Scientist: What surface does this minibinder cover on its target, a PilZ domain-containing protein from Betaproteobacteria?

The target: MESDMTGENEVLERRKRQRFIARRDGAHCFWVSFGGERLPVLDLSLEGFAVPAATPPEANREFDLVLHCDGVVEEVRGQARVVNFIASAAGGQAGCLFDGFEGEGAARLQAWLSDHVQAVSVLPVSEDEAADIVTGPSLV

The starting binder: MKEALREAYKELKKLGKSNDEDSAQAIEIIAIFIVKMLDPEERKKIYEKLEDFYESYLLEAPPEEKSKRKKELQEILLEAIEKLLQ

Modelled complex:
């Protein structure tokens, strides 16, 4: 039982998967739909996301969702739940964790985030480097 | 590799004049890219400044605190890139 303990650097550490600010050139580029609402995604990772919320939503109750990426026809469908809420004078935000994905949703989300890294990087980041960043442990 | 580092240095200097969220994300990604090239002691210094910077963003710290932590992170990243380019 050896290097597949690599979960130590991705899952077992305090730092989860790397989170990304979900904007390009000042505009929201990811959106989530649930319960008839469509909200901008504030940050996104392979494990979860944040959305605006004026008041604390019901925590720890699973809900169905659809994620959208601007300019992409395909969708990511899955389930998530609210796990925290941060209030602020300008408004609040709810943090959500994914519970699961339908079909190839997890792989599609990974591809979206890899493309996002390449799009927002001022450096010439390769596809392999972007994938490593997306699947690697968070630095924060 | 050296070409990418020179570009990172140049872009990092430009980003110092902005406090918007786009510049924060660009700086974070540069940091992630660079830490893979550094020895453990230099990585640790950057991790500490990156944590301070991102924490100020997540907790919506006052603008002057965000600016201070951004500047500290930029300075240590510029120093790290200069070393890598030598």
């Amino acid at each position: 039982m050896e290097s597949d303990m690599t979960g130590e650097n991705e899952v077992l550490e305090r730092r989860k998967r790397q989170r990304f600010i979900a904007r390009r050139d000042g505009a929201h580029c990811f959106w989530v739909s649930f319960g008839g609402e469509r909200l901008p995604v504030l940050d996104l990772s392979l494990e979860g996301f944040a959305v605006p919320a004026a008041t604390p939503p019901e925590a720890n109750r699973e809900f169905d969702l659809v994620l959208h990426c601007d300019g992409v026809v395909e969708e990511v469908r899955g389930q998530a739940r609210v796990v925290n809420f941060i209030a602020s004078a300008a408004g609040g935000q709810a943090g959500c964790l994914f519970d699961g994905f339908e079909g190839e949703g997890a792989a599609r989300l990974q591809a979206w985030l890899s493309d996002h890294v390449q799009a927002v990087s001022v450096l010439p980041v390769s596809e392999d480097e972007a994938a490593d960043i997306v699947t690697g442990p968070s630095l924060v | 590799m050296k070409e990418a580092l020179r570009e990172a240095y140049k872009e990092l200097k430009k980003l110092g004049k902005s406090n918007d969220e786009d510049s924060a994300q660009a700086i974070e990604i540069i940091a992630i890219f660079i830490v893979k090239m550094l020895d453990p002691e230099e990585r640790k210094k950057i991790y500490e400044k990156l944590e301070d910077f991102y924490e100020s963003y997540l907790l919506e710290a006052p603008p002057e605190e965000k600016s201070k932590r951004k500047k500290e992170l930029q300075e240590i990243l510029l120093e790290a890139i200069e070393k890598l380019l030598q």

Colleague: A largely hydrophobic patch of loops and helices, including target I21, V117, V120, V122, L123, I133, L139 and V140, alongside polar Q18, R23 and D25. The binder's second helix makes most of the contact, flanked by its first and third. Nothing here is measured: structures and binding effects are all predictions.

Scientist: With the starting design as our reference, does E to K at position 51 make the binder stickier?

Colleague: No, it is predicted to be about equally sticky, so the reference stays. Either side chain rests against target V140 from the third helix. Elsewhere, binder Q25 loses its hydrogen bond to target H116.

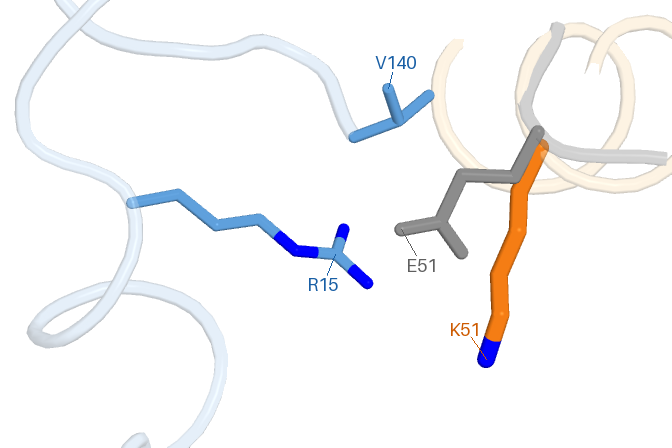
E to K at position 51 near target R15 and V140, with the old side chain gray, the new one orange and target residues blue. Throughout, dashed lines are the polar contacts of just the one model drawn; the description keeps to bonds found in a majority of the models.

Scientist: Would E to L at position 21 be expected to raise or lower binding?

Colleague: Neither; predicted binding is about unchanged, and the mutation is dropped. This second-helix residue gives up its salt bridge with target R23 but still lies against it, while binder I29 gains contact with target V120.

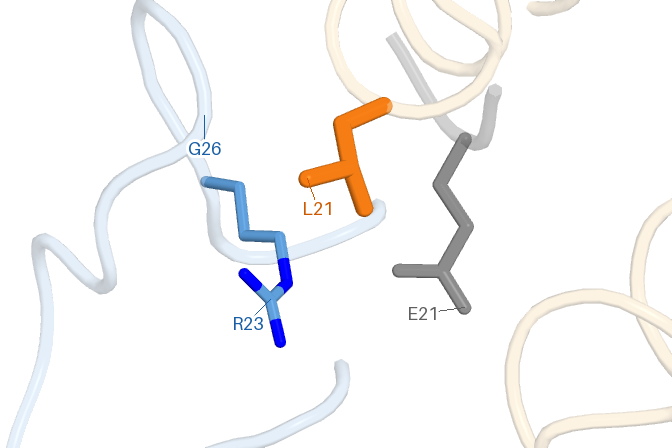
E to L at position 21, with target R23 and G26.

Scientist: Do A to L at position 8 and Y to K at position 47 make a better binder?

Colleague: No, it is modelled as much the same, and neither is kept. Position 8, in the first helix, still meets target L123, and position 47, in the third, still meets target L139. Binder I29 gains target V120, while binder E28 loses its hydrogen bond to target Q18.

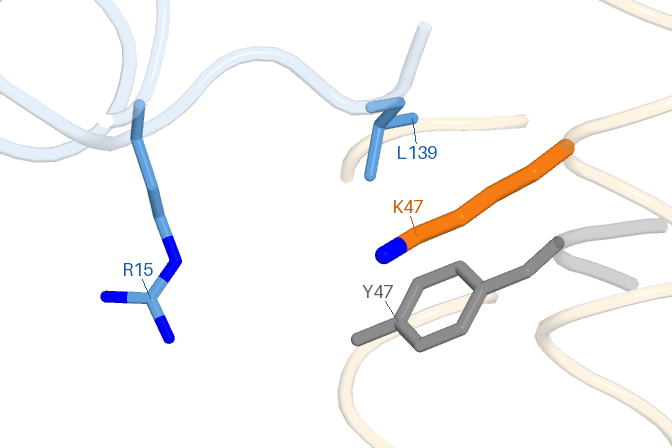
Y to K at position 47, with target R15 and L139.

Scientist: Summarise the binding consequence of E to V at position 21.

Colleague: Greatly enhanced binding is predicted, and this variant becomes the reference. Valine stays against target R23 without the salt bridge, and binder Q25 loses its bond to target H116. Leucine also removed the charge, to no benefit, so valine's smaller, branched shape may matter. The contacts alone don't explain the gain.

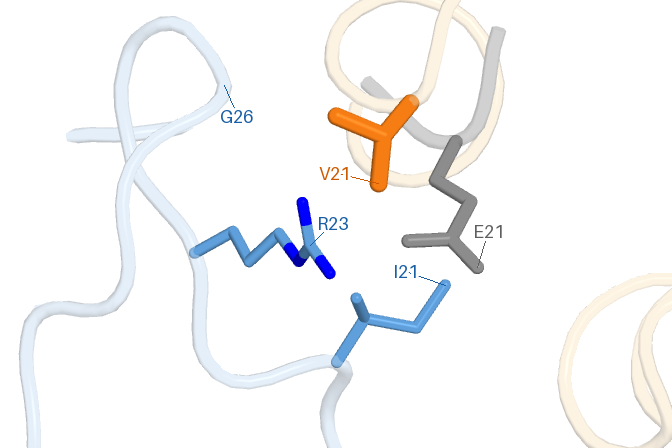
E to V at position 21, with target I21, R23 and G26.

Scientist: Were this new reference to carry E to K at position 51, how would it fare?

Colleague: Better, by prediction, and the mutation is carried forward. Glutamate only grazes target V140, and lysine has no lasting target contact. A positive charge might suit this acidic target, but that doesn't explain why the same mutation was neutral earlier.

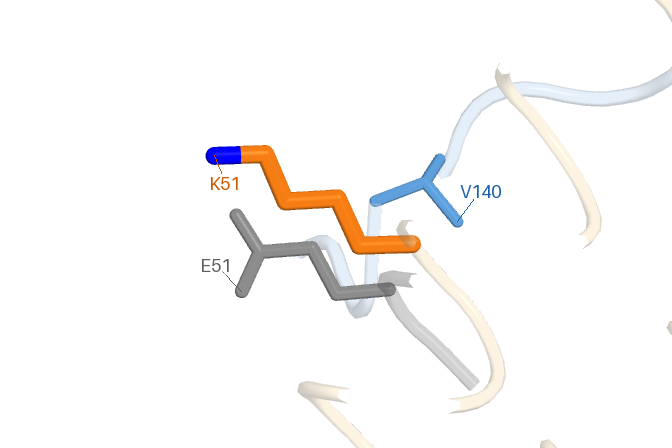
E to K at position 51, with target V140.

Scientist: Does the binder bind better with E to S at position 11 and I to T at position 30?

Colleague: No, far worse in the prediction, so both are dropped. Position 11 still meets target V122, but position 30 trades packing against target L123 for a glancing touch on V122. Binder E7 and A26 lose that loop too, and binder Q25 loses its bond to the target I21 backbone. Smaller polar residues may cover the hydrophobic loop poorly, though neither mutation can be blamed alone.

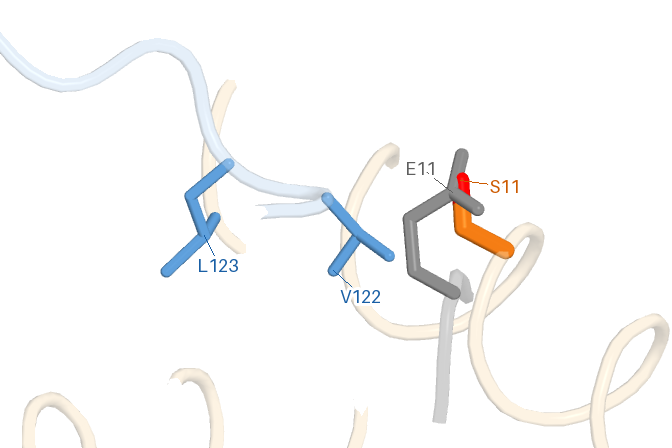
E to S at position 11, with target V122 and L123.

Scientist: Does I to M at position 32 make it stickier?

Colleague: No, it is computed to be far less sticky, and isoleucine stays. From the second helix, methionine keeps the contacts with target Q18, I133 and L139 and adds F20. The contacts don't explain the drop; perhaps the flexible chain costs more to hold in place.

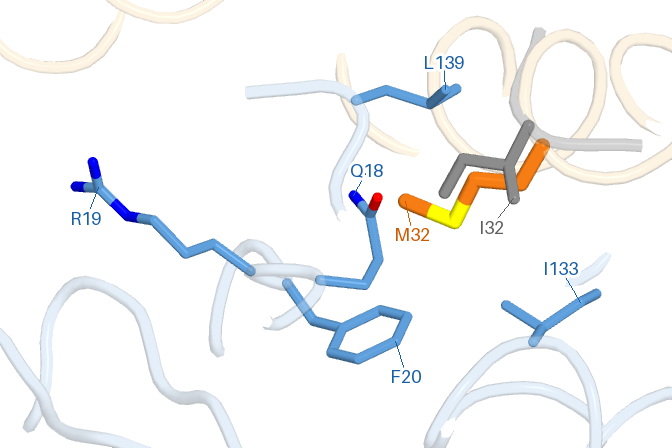
I to M at position 32, with target Q18, F20, I133 and L139.

Scientist: Would I to Y at position 29 with I to T at position 32 raise or lower binding?

Colleague: Lower it sharply, the predictions suggest, so neither is kept. In the reference, binder I29 sits against target F20, V117 and S121, and binder I32 against target Q18, I133 and L139. The variant cannot be placed reliably on the target, so crowding by tyrosine and lost hydrophobic cover from threonine are only guesses.

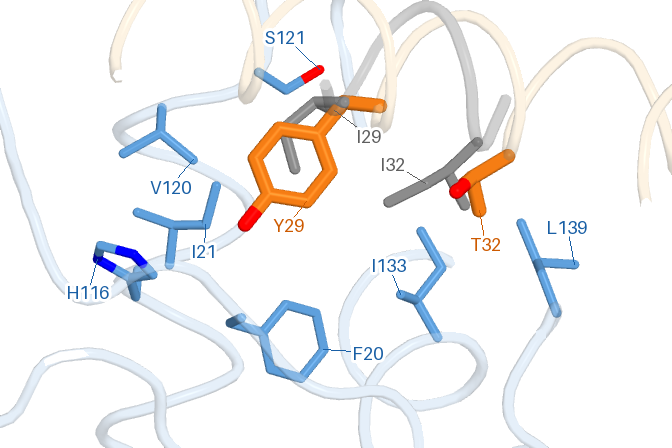
I to Y at position 29 and I to T at position 32, with target F20, S121, I133 and L139.

Scientist: Does A to L at position 24 make a better binder?

Colleague: No, a much worse one is predicted, and alanine stays. This second-helix position goes from no stable contact to touching target I21, but binder Q25 loses its bond to that residue's backbone, and binder L58 leaves target L42 and D43. The added bulk may wedge the surfaces apart.

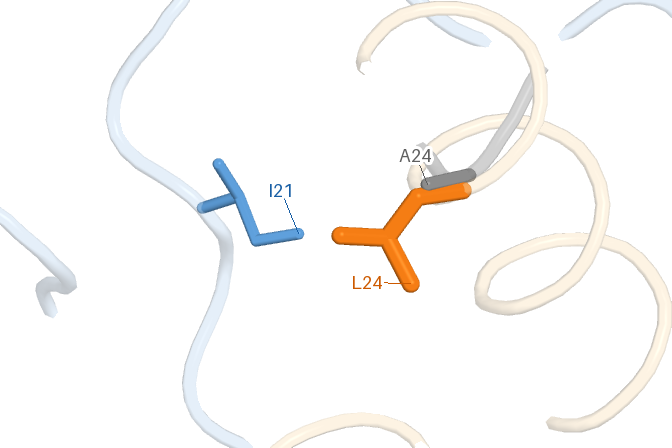
A to L at position 24, with target I21.

Scientist: Summarise the consequence of E to Q at both positions 7 and 11.

Colleague: Enhanced predicted binding, making this the reference. These first-helix residues keep their respective contacts with target L123 and V122. Glutamine has glutamate's reach without its charge, which plausibly suits a hydrophobic loop, though the two contributions can't be separated.

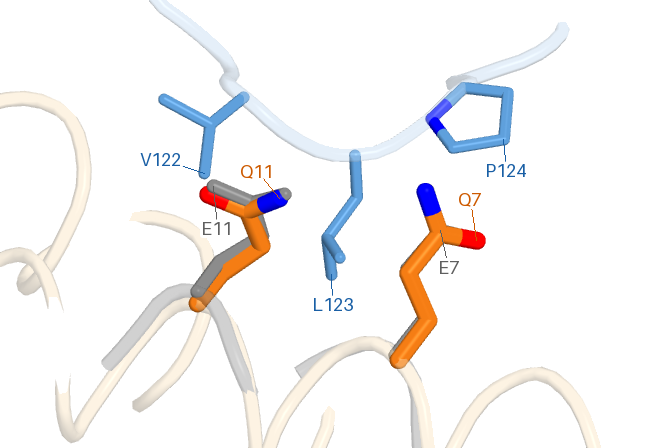
E to Q at positions 7 and 11, with target V122, L123 and P124.

Scientist: Were the binder to carry Y to I at position 47, how would it fare?

Colleague: It is expected to beat the reference, and replaces it. Both residues lie against target L139. A compact aliphatic side chain may fit that leucine more snugly than the ring does, or than lysine did in the earlier paired variant.

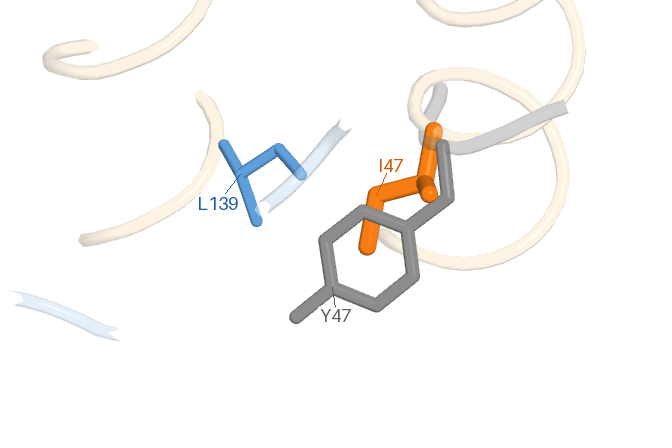
Y to I at position 47, with target L139.

Scientist: Does it bind better with L to R at position 58 and K to N at position 71?

Colleague: No, about the same as modelled, so the reference stands. In the third helix, arginine exchanges packing against target L42 and D43 for a salt bridge to D43, but approaches the positive target R19; these effects may cancel. Position 71, in the fourth helix, has no settled target contact either way.

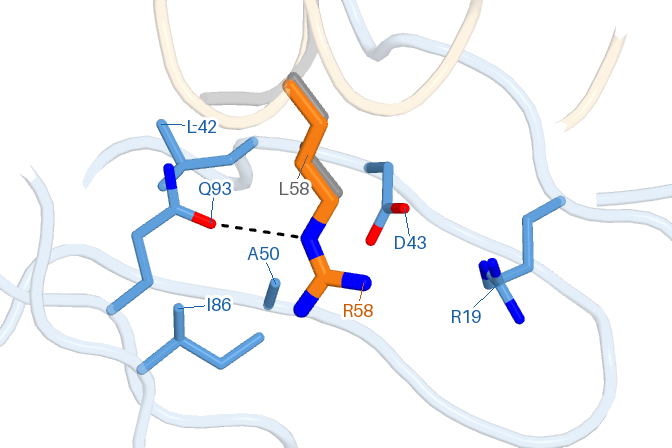
L to R at position 58, with target R19, L42, D43 and Q93.

Scientist: Does L to M at position 50 make it stickier?

Colleague: No, far less sticky by prediction, and leucine stays. Leucine spans target L139 and V140 from the third helix, whereas methionine holds only L139. Binder F33 also loses target V125 and I133, and binder L15 loses target V122, suggesting that leucine's shape helps seat the wider interface.

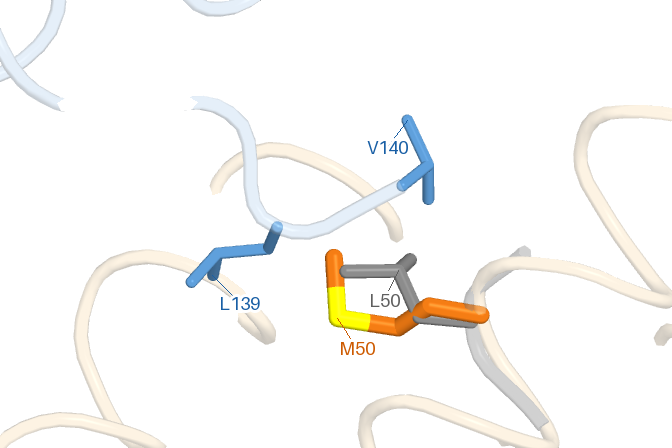
L to M at position 50, with target L139 and V140.

Scientist: Would K to I at position 66 raise or lower binding?

Colleague: It is expected to lower it greatly, so lysine stays. Neither residue has a persistent target contact from this fourth-helix site. Binder D22 loses its packing and backbone bond with target D25, and binder L15 loses target V122. Any effect is presumably indirect, and its cause is unclear.

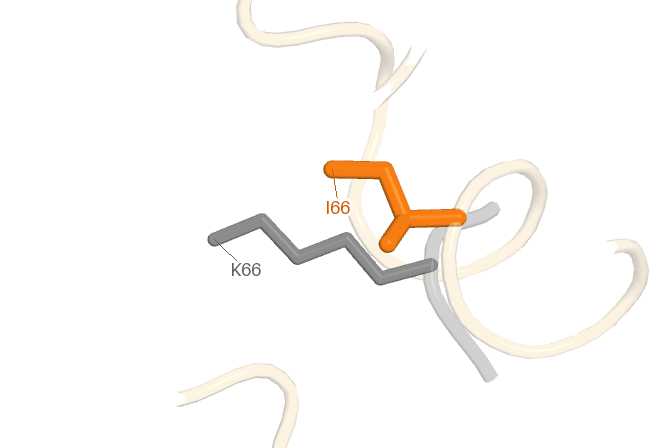
K to I at position 66, with no target residue close enough to draw.

Scientist: Do L to I at position 50 and Y to M at position 54 make a better binder?

Colleague: No, a far worse one as computed, and both are dropped. Binder Y54, in the third helix, lies against target R19, F20, I21, D43 and V140 and hydrogen-bonds to D43; methionine retains only I21. Position 50 keeps target V140 but loses L139. Losing the ring and hydroxyl looks costly, though either mutation could contribute.

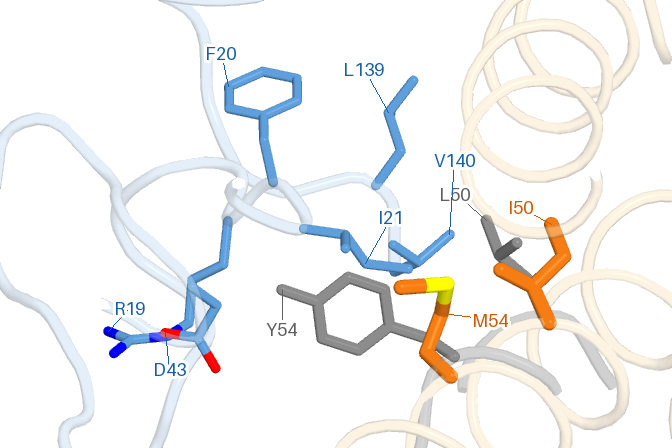
L to I at position 50 and Y to M at position 54, with target R19, F20, I21, D43, L139 and V140.

Scientist: Summarise the consequence of Q to F at position 25.

Colleague: Greatly reduced predicted binding, so the reference holds. This second-helix glutamine hydrogen-bonds to the backbone of target I21 and R23 and touches V120. Phenylalanine meets target F20, I21, H116 and V120 but loses those bonds, probably leaving backbone polar groups without partners.

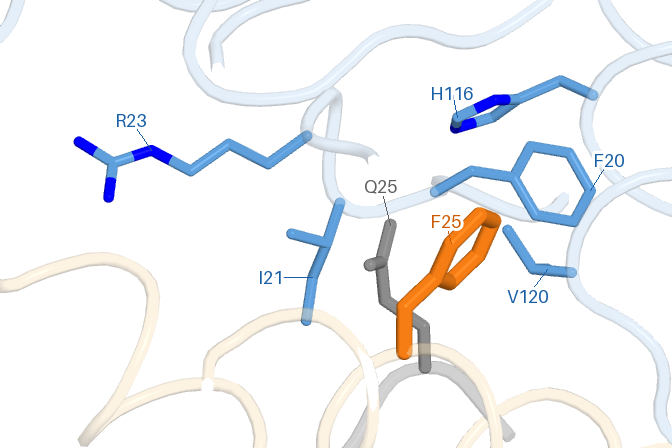
Q to F at position 25, with target F20, I21, R23, H116 and V120.

Scientist: How would the binder fare with L to M at position 50 and L to R at position 58?

Colleague: Far worse than the reference, by prediction, so neither is kept. Methionine retains target L139 and V140 here, while arginine hydrogen-bonds to target Q93 but sits near target R19 with no salt bridge. Binder Y54 loses target F20, and binder L59 loses target S88 and Q93. Methionine alone was also far worse, so it may be enough to explain this.

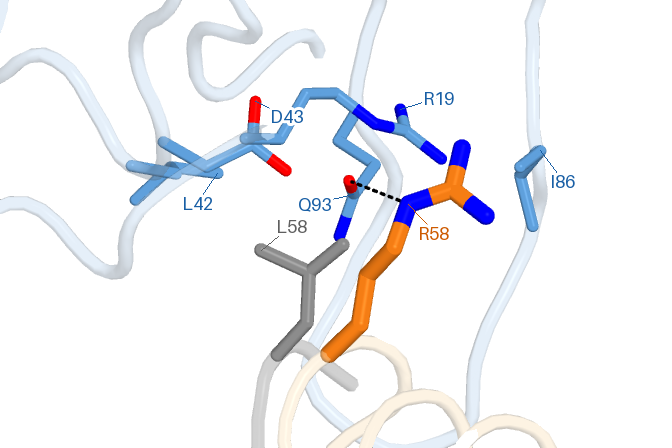
L to R at position 58, with target R19, D43, I86 and Q93.

Scientist: Does it bind better with L to F at position 58?

Colleague: No, modelled binding is far worse, and leucine stays. Phenylalanine keeps target D43 and Q93, leaves L42 and reaches target R19 and I21. Binder Y54 meanwhile loses target R19, F20 and I21, so the new ring seems to displace its neighbour.

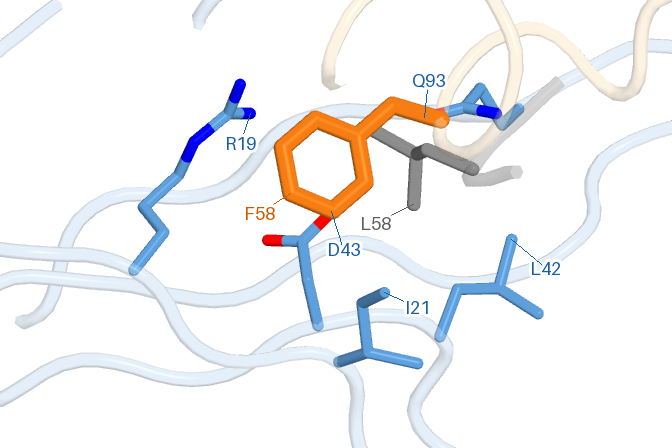
L to F at position 58, with target R19, I21, L42, D43 and Q93.

Scientist: Does Q to W at position 25 make it stickier?

Colleague: No, it is predicted to be far less sticky, and glutamine stays. No trustworthy bound arrangement emerges, so tryptophan's contacts are unknown. As with phenylalanine, a bulky ring probably cannot replace glutamine's bonds to the target backbone.

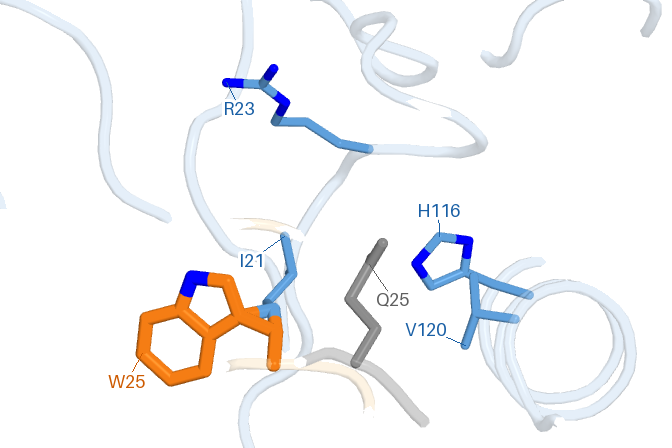
Q to W at position 25, with target I21, R23, H116 and V120.

Scientist: Which design comes out best overall?

Colleague: The one carrying E to Q at positions 7 and 11, E to V at position 21, Y to I at position 47 and E to K at position 51. It is predicted to bind far better than the start, with a confidently modelled interface in which binder K51 now touches target L139 and V140.

Its sequence: MKEALRQAYKQLKKLGKSNDVDSAQAIEIIAIFIVKMLDPEERKKIIEKLKDFYESYLLEAPPEEKSKRKKELQEILLEAIEKLLQ

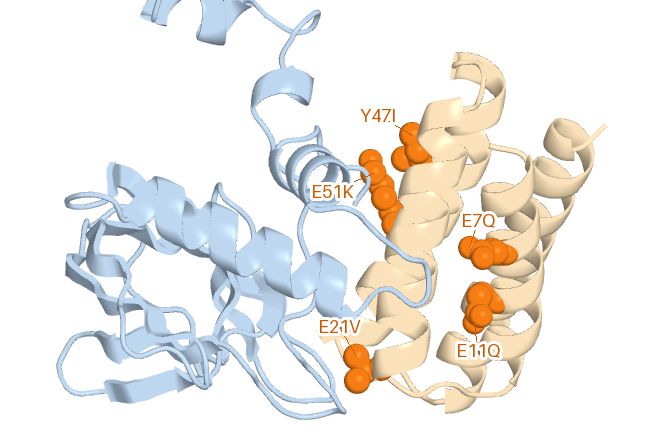
The whole final complex, target pale blue and binder pale orange, with side chains that differ from the start as orange spheres.

Scientist: So what does this target want from a binder?

Colleague: The predictions favor a closely fitted hydrophobic face: binder I29 against target F20 and V117, binder I30 against target L123, and binder I32, I47 and L50 around target L139. They retain polar anchors within it, with binder Q25 bonding to the target backbone and binder Y54 to target D43, beside a leucine at position 58 that leaves the tyrosine room. The support for positions 29, 30 and 54 comes from contacts and paired mutations only. Around the binder's rim, they favor neutral glutamines at 7 and 11, valine at 21 and, once that valine is present, lysine at 51.

They disfavor aromatic rings at binder positions 25 and 58, methionine at 32 or 50, leucine's bulk at 24 and, even away from the interface, isoleucine at 66. Several of those add contacts yet weaken predicted binding, so touching more of this target seems to matter less than preserving the fit and the hydrogen bonds to its backbone.